An arginine on a helix stood out at this site on a BrnT family toxin from Acetobacteraceae, with other basic residues beside it and hydrophobic strands nearby. The binder was an antibody Fv. None of these antibodies was made or assayed, so every structure and binding effect is a prediction.

The target sequence was: MIQPVPLRDYSVFTDEGLFSAYYIAYTIRMRYDWDDTKRAANIAKHGVDFTAAEDFEWDVALVIASHSATEPRLVGIAPIRRRLHVLVYSIETRIVRIISLRKANRREAKLYEAQT

The starting antibody, numbered sequentially along each chain, was: VH: QVQLVQSGAEVKKPGASVKVSCKASGYTFTVDTMHWVRQAPGQGLEWMGEINLDNGVANYNEKFNTRVTMTRDTSTSTVYMELSSLRSEDTAVYYCVLLNDEDDDDYFDYWGQGTTVTVSS VL: DIQLTQSPSFLSASVGDRVTITCSASTSIDYLEWYQQKPGKAPKLLIYTVSKLASGVPSRFSGSGSGTEFTLTISSLQPEDFATYYCHQLFGYTSTFGQGTKLEIK

Predicted starting complex, target first:
Amino acid sequence: MIQPVPLRDYSVFTDEGLFSAYYIAYTIRMRYDWDDTKRAANIAKHGVDFTAAEDFEWDVALVIASHSATEPRLVGIAPIRRRLHVLVYSIETRIVRIISLRKANRREAKLYEAQT
Amino acid sequence: QVQLVQSGAEVKKPGASVKVSCKASGYTFTVDTMHWVRQAPGQGLEWMGEINLDNGVANYNEKFNTRVTMTRDTSTSTVYMELSSLRSEDTAVYYCVLLNDEDDDDYFDYWGQGTTVTVSS
Amino acid sequence: DIQLTQSPSFLSASVGDRVTITCSASTSIDYLEWYQQKPGKAPKLLIYTVSKLASGVPSRFSGSGSGTEFTLTISSLQPEDFATYYCHQLFGYTSTFGQGTKLEIK
């Protein structure tokens, strides 16, 4: 079963017939960007490399808007290789800018279970 | 021994802002969250919001969402709560409190001593 | 958001009495805490995860319940137990307290 991708490429759905644009969106990977200093810090703190976001299961993700002193943040909760992870990010254009990535704690897992 | 020490009492006029600090000692910032809880005179406890100490992401009670800002400074182990557009009903004791989620249990383990904020004309 | 309603809001009791305070949730919850607060002091944890006794808390305190109904019981009231009691829940990224139950000597 083909899972729908998140909204990152929905502009493609408006150019041609829905079927063609929909198929292209399903084959396009999410584009990621990050600060390399934050990547190194995240590995040191959490043991998780930002490159693991390539396996983040967006199609079953719970996404929550949140707050930060500097700019709006989104929190995504979804499996990476069968383990729930929490991805803190922002979206600019069609690029996910990763701020942090870690394994979910118990209350985040409970929230995910209740919402999905 | 974890200890939370808050900044001193504040007296403010309506329309002003207040920024309360909470310094943690005996604790390394991790995935734990710091919460803010207030209590008006003679009233119950009211949860205001939380901030994740590792990544700085905050979640606020809808009641305060447009007026509250929570931040942290990992270099000083300090959390801040700022409440703007103060009203007389914001007169309260403000507590910082650390959520402990070890061993699959969530509870407010360590409370600051409280900071009295008085809003009066 | 999940609302917690305590009953009663005010209770008068004598030393030695058995006291029960209830907390009703607007939806089913799995975890609930009880806190004790004395005037001029920060709250103190009594019970976590519905029924687990916090360290240093006397065994006369107990918690029970499931779904939407929870209770705090003090089996034999002592002079130091006169205080205000709050139930509390945390779910996801939001938290609520009950309105409190003031327990006084009479």

That arginine, the target's Arg107, formed a salt bridge with heavy-chain Glu50 and a hydrogen bond with the backbone of light-chain Gly92. Each mutant was compared with the baseline, the best design so far.

When heavy-chain phenylalanine 29 to proline and light-chain tyrosine 31 to aspartate were made, the antibody was predicted to bind better. The tyrosine had rested against the target's Arg106 and Lys110. The aspartate formed a salt bridge with Arg106, which heavy-chain Asp105 gave up, while the proline only grazed target Lys45. Acid plausibly suited this basic helix, though either substitution could have helped. Both were kept.

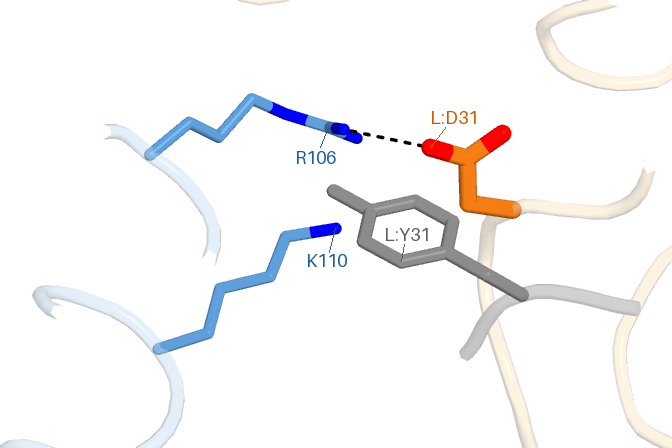
Light-chain tyrosine 31 to aspartate beside target Arg106 and Lys110, with the old side chain gray, the new one orange and target residues blue. Only one of the repeated predictions is pictured each time, with dashes for its possible hydrogen bonds; only those that persist from model to model count as bonds in the text.

As a variant of that baseline, heavy-chain glycine 56 to aspartate with alanine 58 to lysine was a stronger predicted binder. The pose shifted, bringing the aspartate into light contact with target Ser66 and Arg73, where its charge may have been welcome. Position 58 kept its backbone hydrogen bond to target His67 and added one to Ser66. Both substitutions went forward.

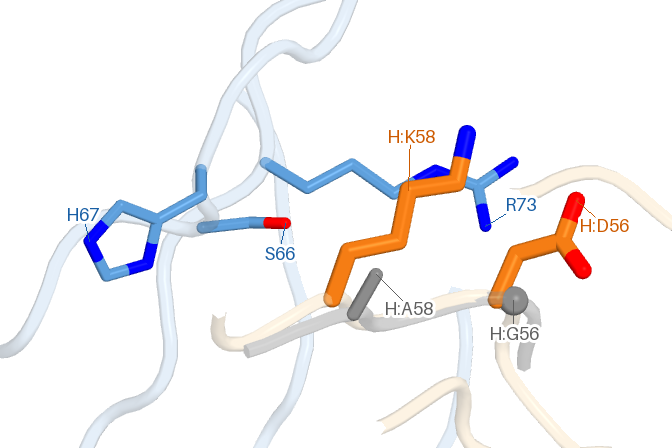
Heavy-chain glycine 56 to aspartate and alanine 58 to lysine, with target Ser66, His67 and Arg73.

When we introduced heavy-chain asparagine 55 to phenylalanine, heavy-chain aspartate 56 to glutamate and light-chain glycine 92 to glutamate, we saw far looser predicted binding. The asparagine had hydrogen-bonded to target Arg73 and Ser100, and the glycine to Arg107. Larger side chains may have crowded these spots, but the complex could not be modelled reliably. The baseline stood.

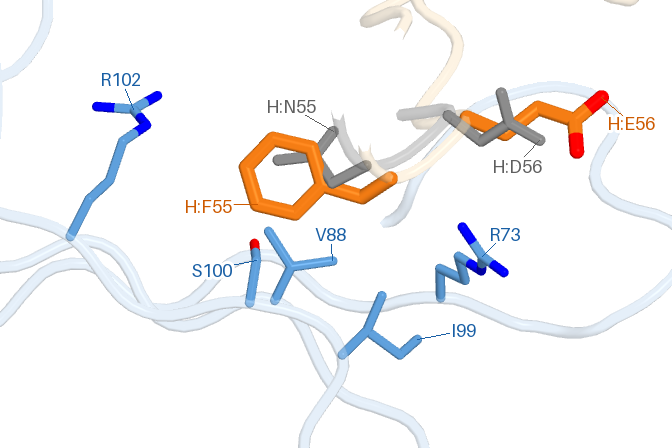
Heavy-chain asparagine 55 to phenylalanine and aspartate 56 to glutamate, laid onto the earlier pose near target Arg73, Val88 and Ser100.

Heavy-chain methionine 34 to isoleucine and leucine 99 to glutamine sent predicted binding up. The leucine had only brushed target Arg107, whereas the glutamine hydrogen-bonded to it, as an amide can and a hydrocarbon cannot. Heavy-chain Asp106 also gained hydrogen bonds to the helix backbone. Position 34 had no steady target contact either way. Both joined the baseline.

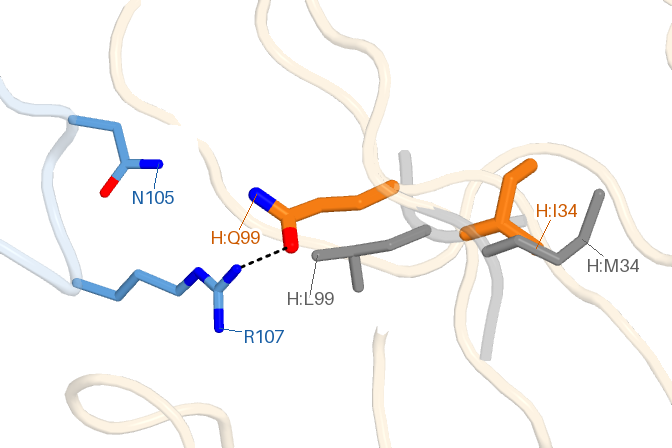
Heavy-chain leucine 99 to glutamine and methionine 34 to isoleucine, with target Asn105 and Arg107.

With heavy-chain asparagine 52 to phenylalanine and light-chain valine 50 to alanine, the modelled grip was worse. Neither original residue had steadily touched the target, and the new ring merely skimmed Arg107 and its neighbors. The pose moved, costing heavy-chain Asp32 its salt bridge to target Lys45 but giving heavy-chain Asp54 one to Arg102. These trades did not clearly explain the loss, and the pair was dropped.

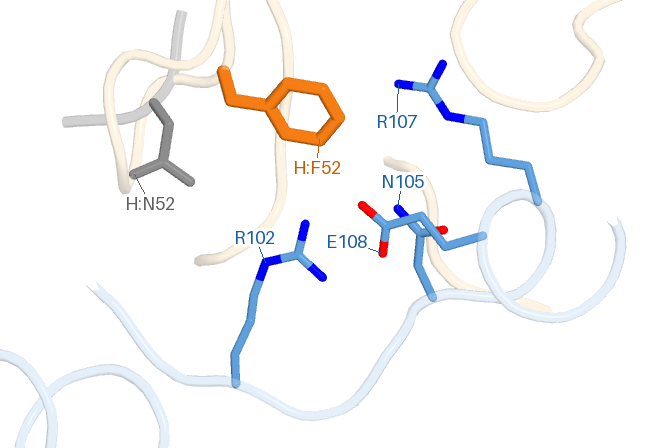
Heavy-chain asparagine 52 to phenylalanine, with target Arg102, Asn105, Arg107 and Glu108.

When heavy-chain aspartate 104 to leucine and light-chain tyrosine 93 to histidine were made, predicted binding was much worse. The tyrosine had lain against target Ile64, Val75 and Leu111 and hydrogen-bonded to Glu108. Histidine, smaller and more polar, kept only Ile64, which probably mattered. Position 104 stayed peripheral, though it lost a charge near target Arg106. Neither was retained.

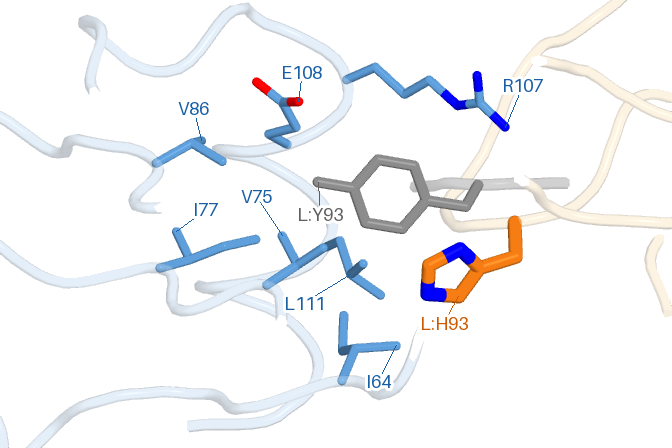
Light-chain tyrosine 93 to histidine, with target Ile64, Val75, Glu108 and Leu111.

The mutant combining heavy-chain valine 57 to leucine, heavy-chain lysine 58 to threonine and light-chain glycine 92 to alanine was a far weaker predicted binder. Leucine traded target Val88 for Ser66, while threonine preserved the backbone bonds at position 58. Alanine pressed against the target helix without glycine's hydrogen bonds to Arg107, and heavy-chain Glu50 lost its salt bridge. Even a methyl group may have been too much there. All were discarded.

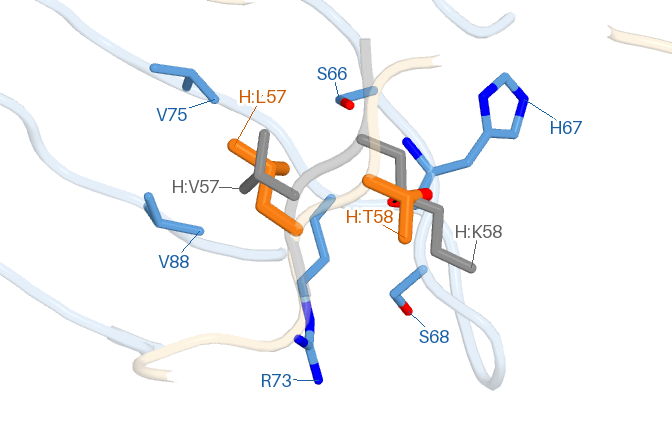
Heavy-chain valine 57 to leucine and lysine 58 to threonine, with target Ser66, His67, Val75 and Val88.

When we introduced heavy-chain aspartate 56 to serine and light-chain glycine 92 to proline, the prediction was looser binding. Serine kept the faint contacts with target Ser66 and Arg73, minus the charge. Proline, like alanine, replaced the hydrogen bonds to target Arg107 with packing, and heavy-chain Glu50 again let go. The repetition suggested that glycine left room for this arginine's network. The baseline remained.

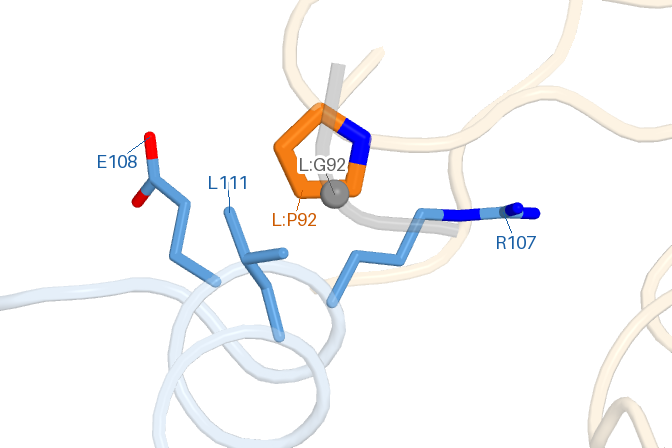
Light-chain glycine 92 to proline, with target Arg107, Glu108 and Leu111.

Heavy-chain glutamate 50 to serine and valine 57 to methionine sent predicted binding sharply down. Short, neutral serine lost the salt bridge to target Arg107, and a new one from light-chain Asp31 apparently did not compensate. Methionine kept target Val75 and Val88 but spread onto polar Ser66 and Arg73. Both were rejected.

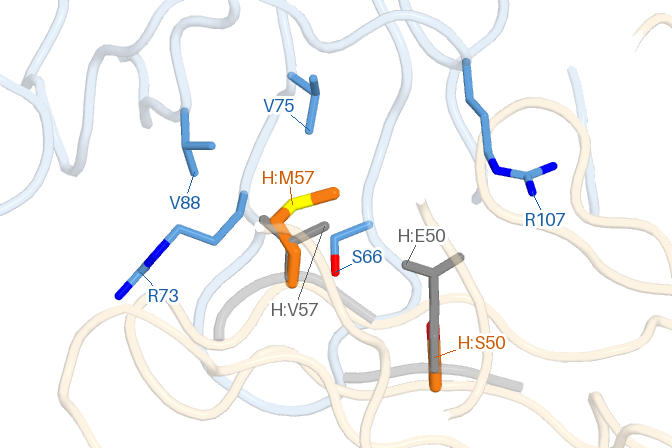
Heavy-chain glutamate 50 to serine and valine 57 to methionine, with target Val75, Val88 and Arg107.

With heavy-chain valine 57 to isoleucine and light-chain tyrosine 93 to phenylalanine, the predicted grip was far worse. Lacking the hydroxyl, the ring lost its hydrogen bond to target Glu108 and its contact with Val75. Isoleucine spread much as methionine had. Either conservative substitution could have been responsible, and neither was kept.

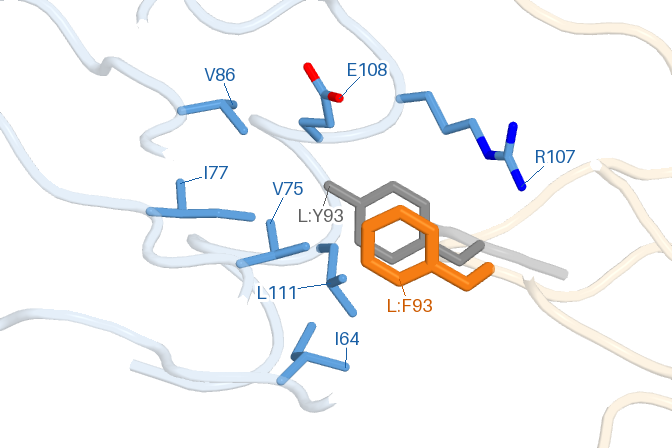
Light-chain tyrosine 93 to phenylalanine, with target Ile64, Val75, Glu108 and Leu111.

When heavy-chain proline 29 to leucine, threonine 30 to valine and asparagine 55 to glutamine were made, modelled binding was much worse. Glutamine kept target Val88 and Ser100 and exchanged a hydrogen bond to Arg73 for one to Arg102. Valine still skirted target Lys45, but leucine did not, and heavy-chain Asp32 and Asp54 lost contacts with that lysine. Disturbing this edge may have outweighed the longer amide's reach. The baseline held.

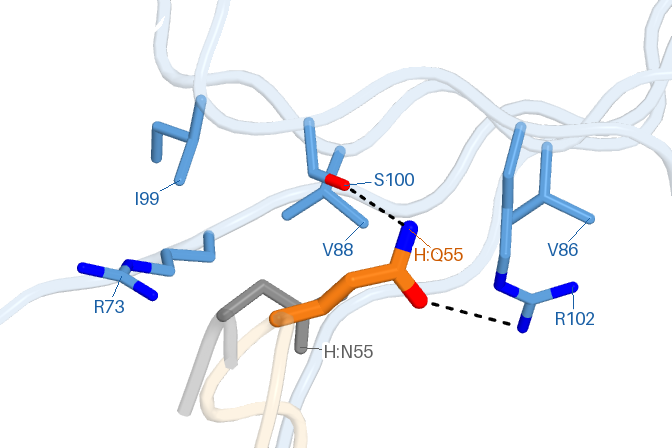
Heavy-chain asparagine 55 to glutamine, with target Arg73, Val88, Ser100 and Arg102.

As a variant of the baseline, heavy-chain glutamate 50 to tryptophan with asparagine 55 to phenylalanine was a much weaker predicted binder. Tryptophan, like serine, failed to hold target Arg107, again pointing to the missing acid. Phenylalanine settled against target Val88, Ile99 and Ser100 without asparagine's hydrogen bonds, and heavy-chain Val57 lost Val88. This pair was set aside.

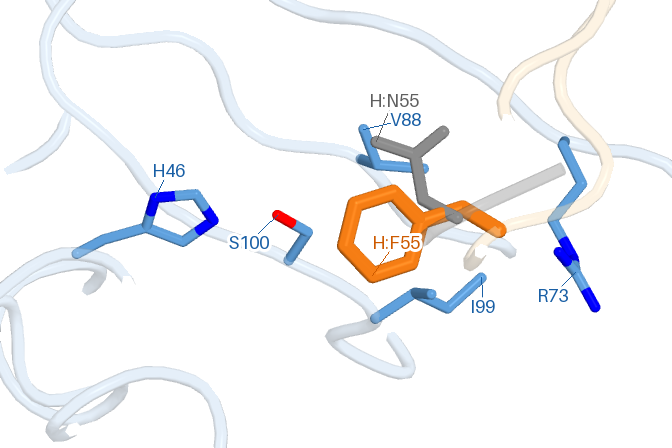
Heavy-chain asparagine 55 to phenylalanine, with target Arg73, Val88, Ile99 and Ser100.

When we introduced heavy-chain aspartate 32 to isoleucine, heavy-chain asparagine 52 to phenylalanine and light-chain threonine 94 to arginine, we saw tighter predicted binding. This time the phenylalanine packed against target Arg107, as aromatic rings often do with arginine, so its effect seemed to depend on context. Isoleucine gave up the salt bridge to target Lys45, and position 94 still made no steady contact. Heavy-chain Gln99 lost its hydrogen bond to Arg107, and heavy-chain Asn55 its bond to Ser100. All three substitutions advanced, with the credit unresolved.

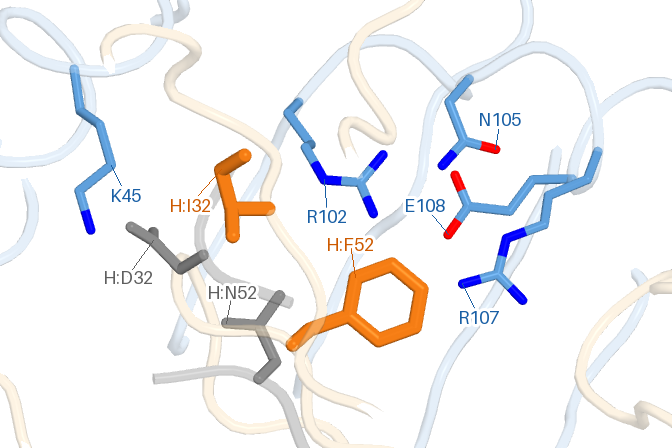
Heavy-chain aspartate 32 to isoleucine and asparagine 52 to phenylalanine, with target Lys45, Arg102 and Arg107.

Heavy-chain aspartate 103 to serine and aspartate 109 to glutamate moved predicted binding up. Neither aspartate had steadily touched the target. Serine just reached target Arg106, glutamate stayed clear, and heavy-chain Asn55 lost its hydrogen bond to Arg73. The contacts did not explain the gain. Both were kept.

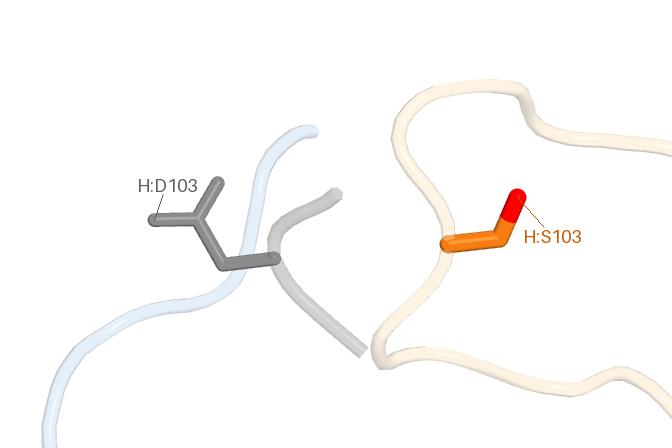
Heavy-chain aspartate 103 to serine, with the old binder laid onto the new pose and no target residue close enough to draw.

That mutant was the best overall, with a confidently modelled interface and far better predicted binding than the start: VH: QVQLVQSGAEVKKPGASVKVSCKASGYTPTVITIHWVRQAPGQGLEWMGEIFLDNDVKNYNEKFNTRVTMTRDTSTSTVYMELSSLRSEDTAVYYCVLQNDESDDDYFEYWGQGTTVTVSS VL: DIQLTQSPSFLSASVGDRVTITCSASTSIDDLEWYQQKPGKAPKLLIYTVSKLASGVPSRFSGSGSGTEFTLTISSLQPEDFATYYCHQLFGYRSTFGQGTKLEIK

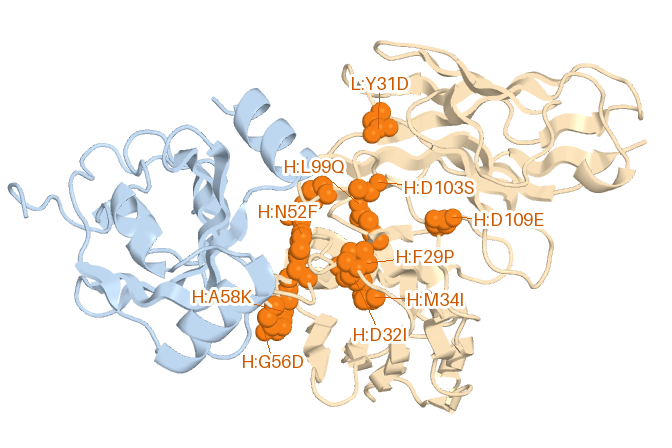
The final complex, with the target pale blue, the antibody pale orange and side chains that differ from the start as orange spheres.

So what did this target want? The predictions favored acids facing its basic residues: heavy-chain Glu50 and Asp101 at Arg107, light-chain Asp31 and heavy-chain Asp106 at Arg106, and heavy-chain Asp54 and Asp56 at Arg102 and Arg73. They favored glycine at light-chain 92, followed by a tyrosine that covered target Ile64 and Leu111 while hydrogen-bonding to Glu108. On the target's strands, they favored compact heavy-chain Asn55 and Val57 against Val88, with the backbone of heavy-chain 58 bonded to Ser66 and His67.

The things to avoid were removing the acid at heavy-chain 50, enlarging heavy-chain 55 or 57, adding a side chain at light-chain 92, and replacing light-chain Tyr93. Each appeared only in mutants predicted to bind worse, though always alongside other substitutions, so these remained inferences from recurring patterns.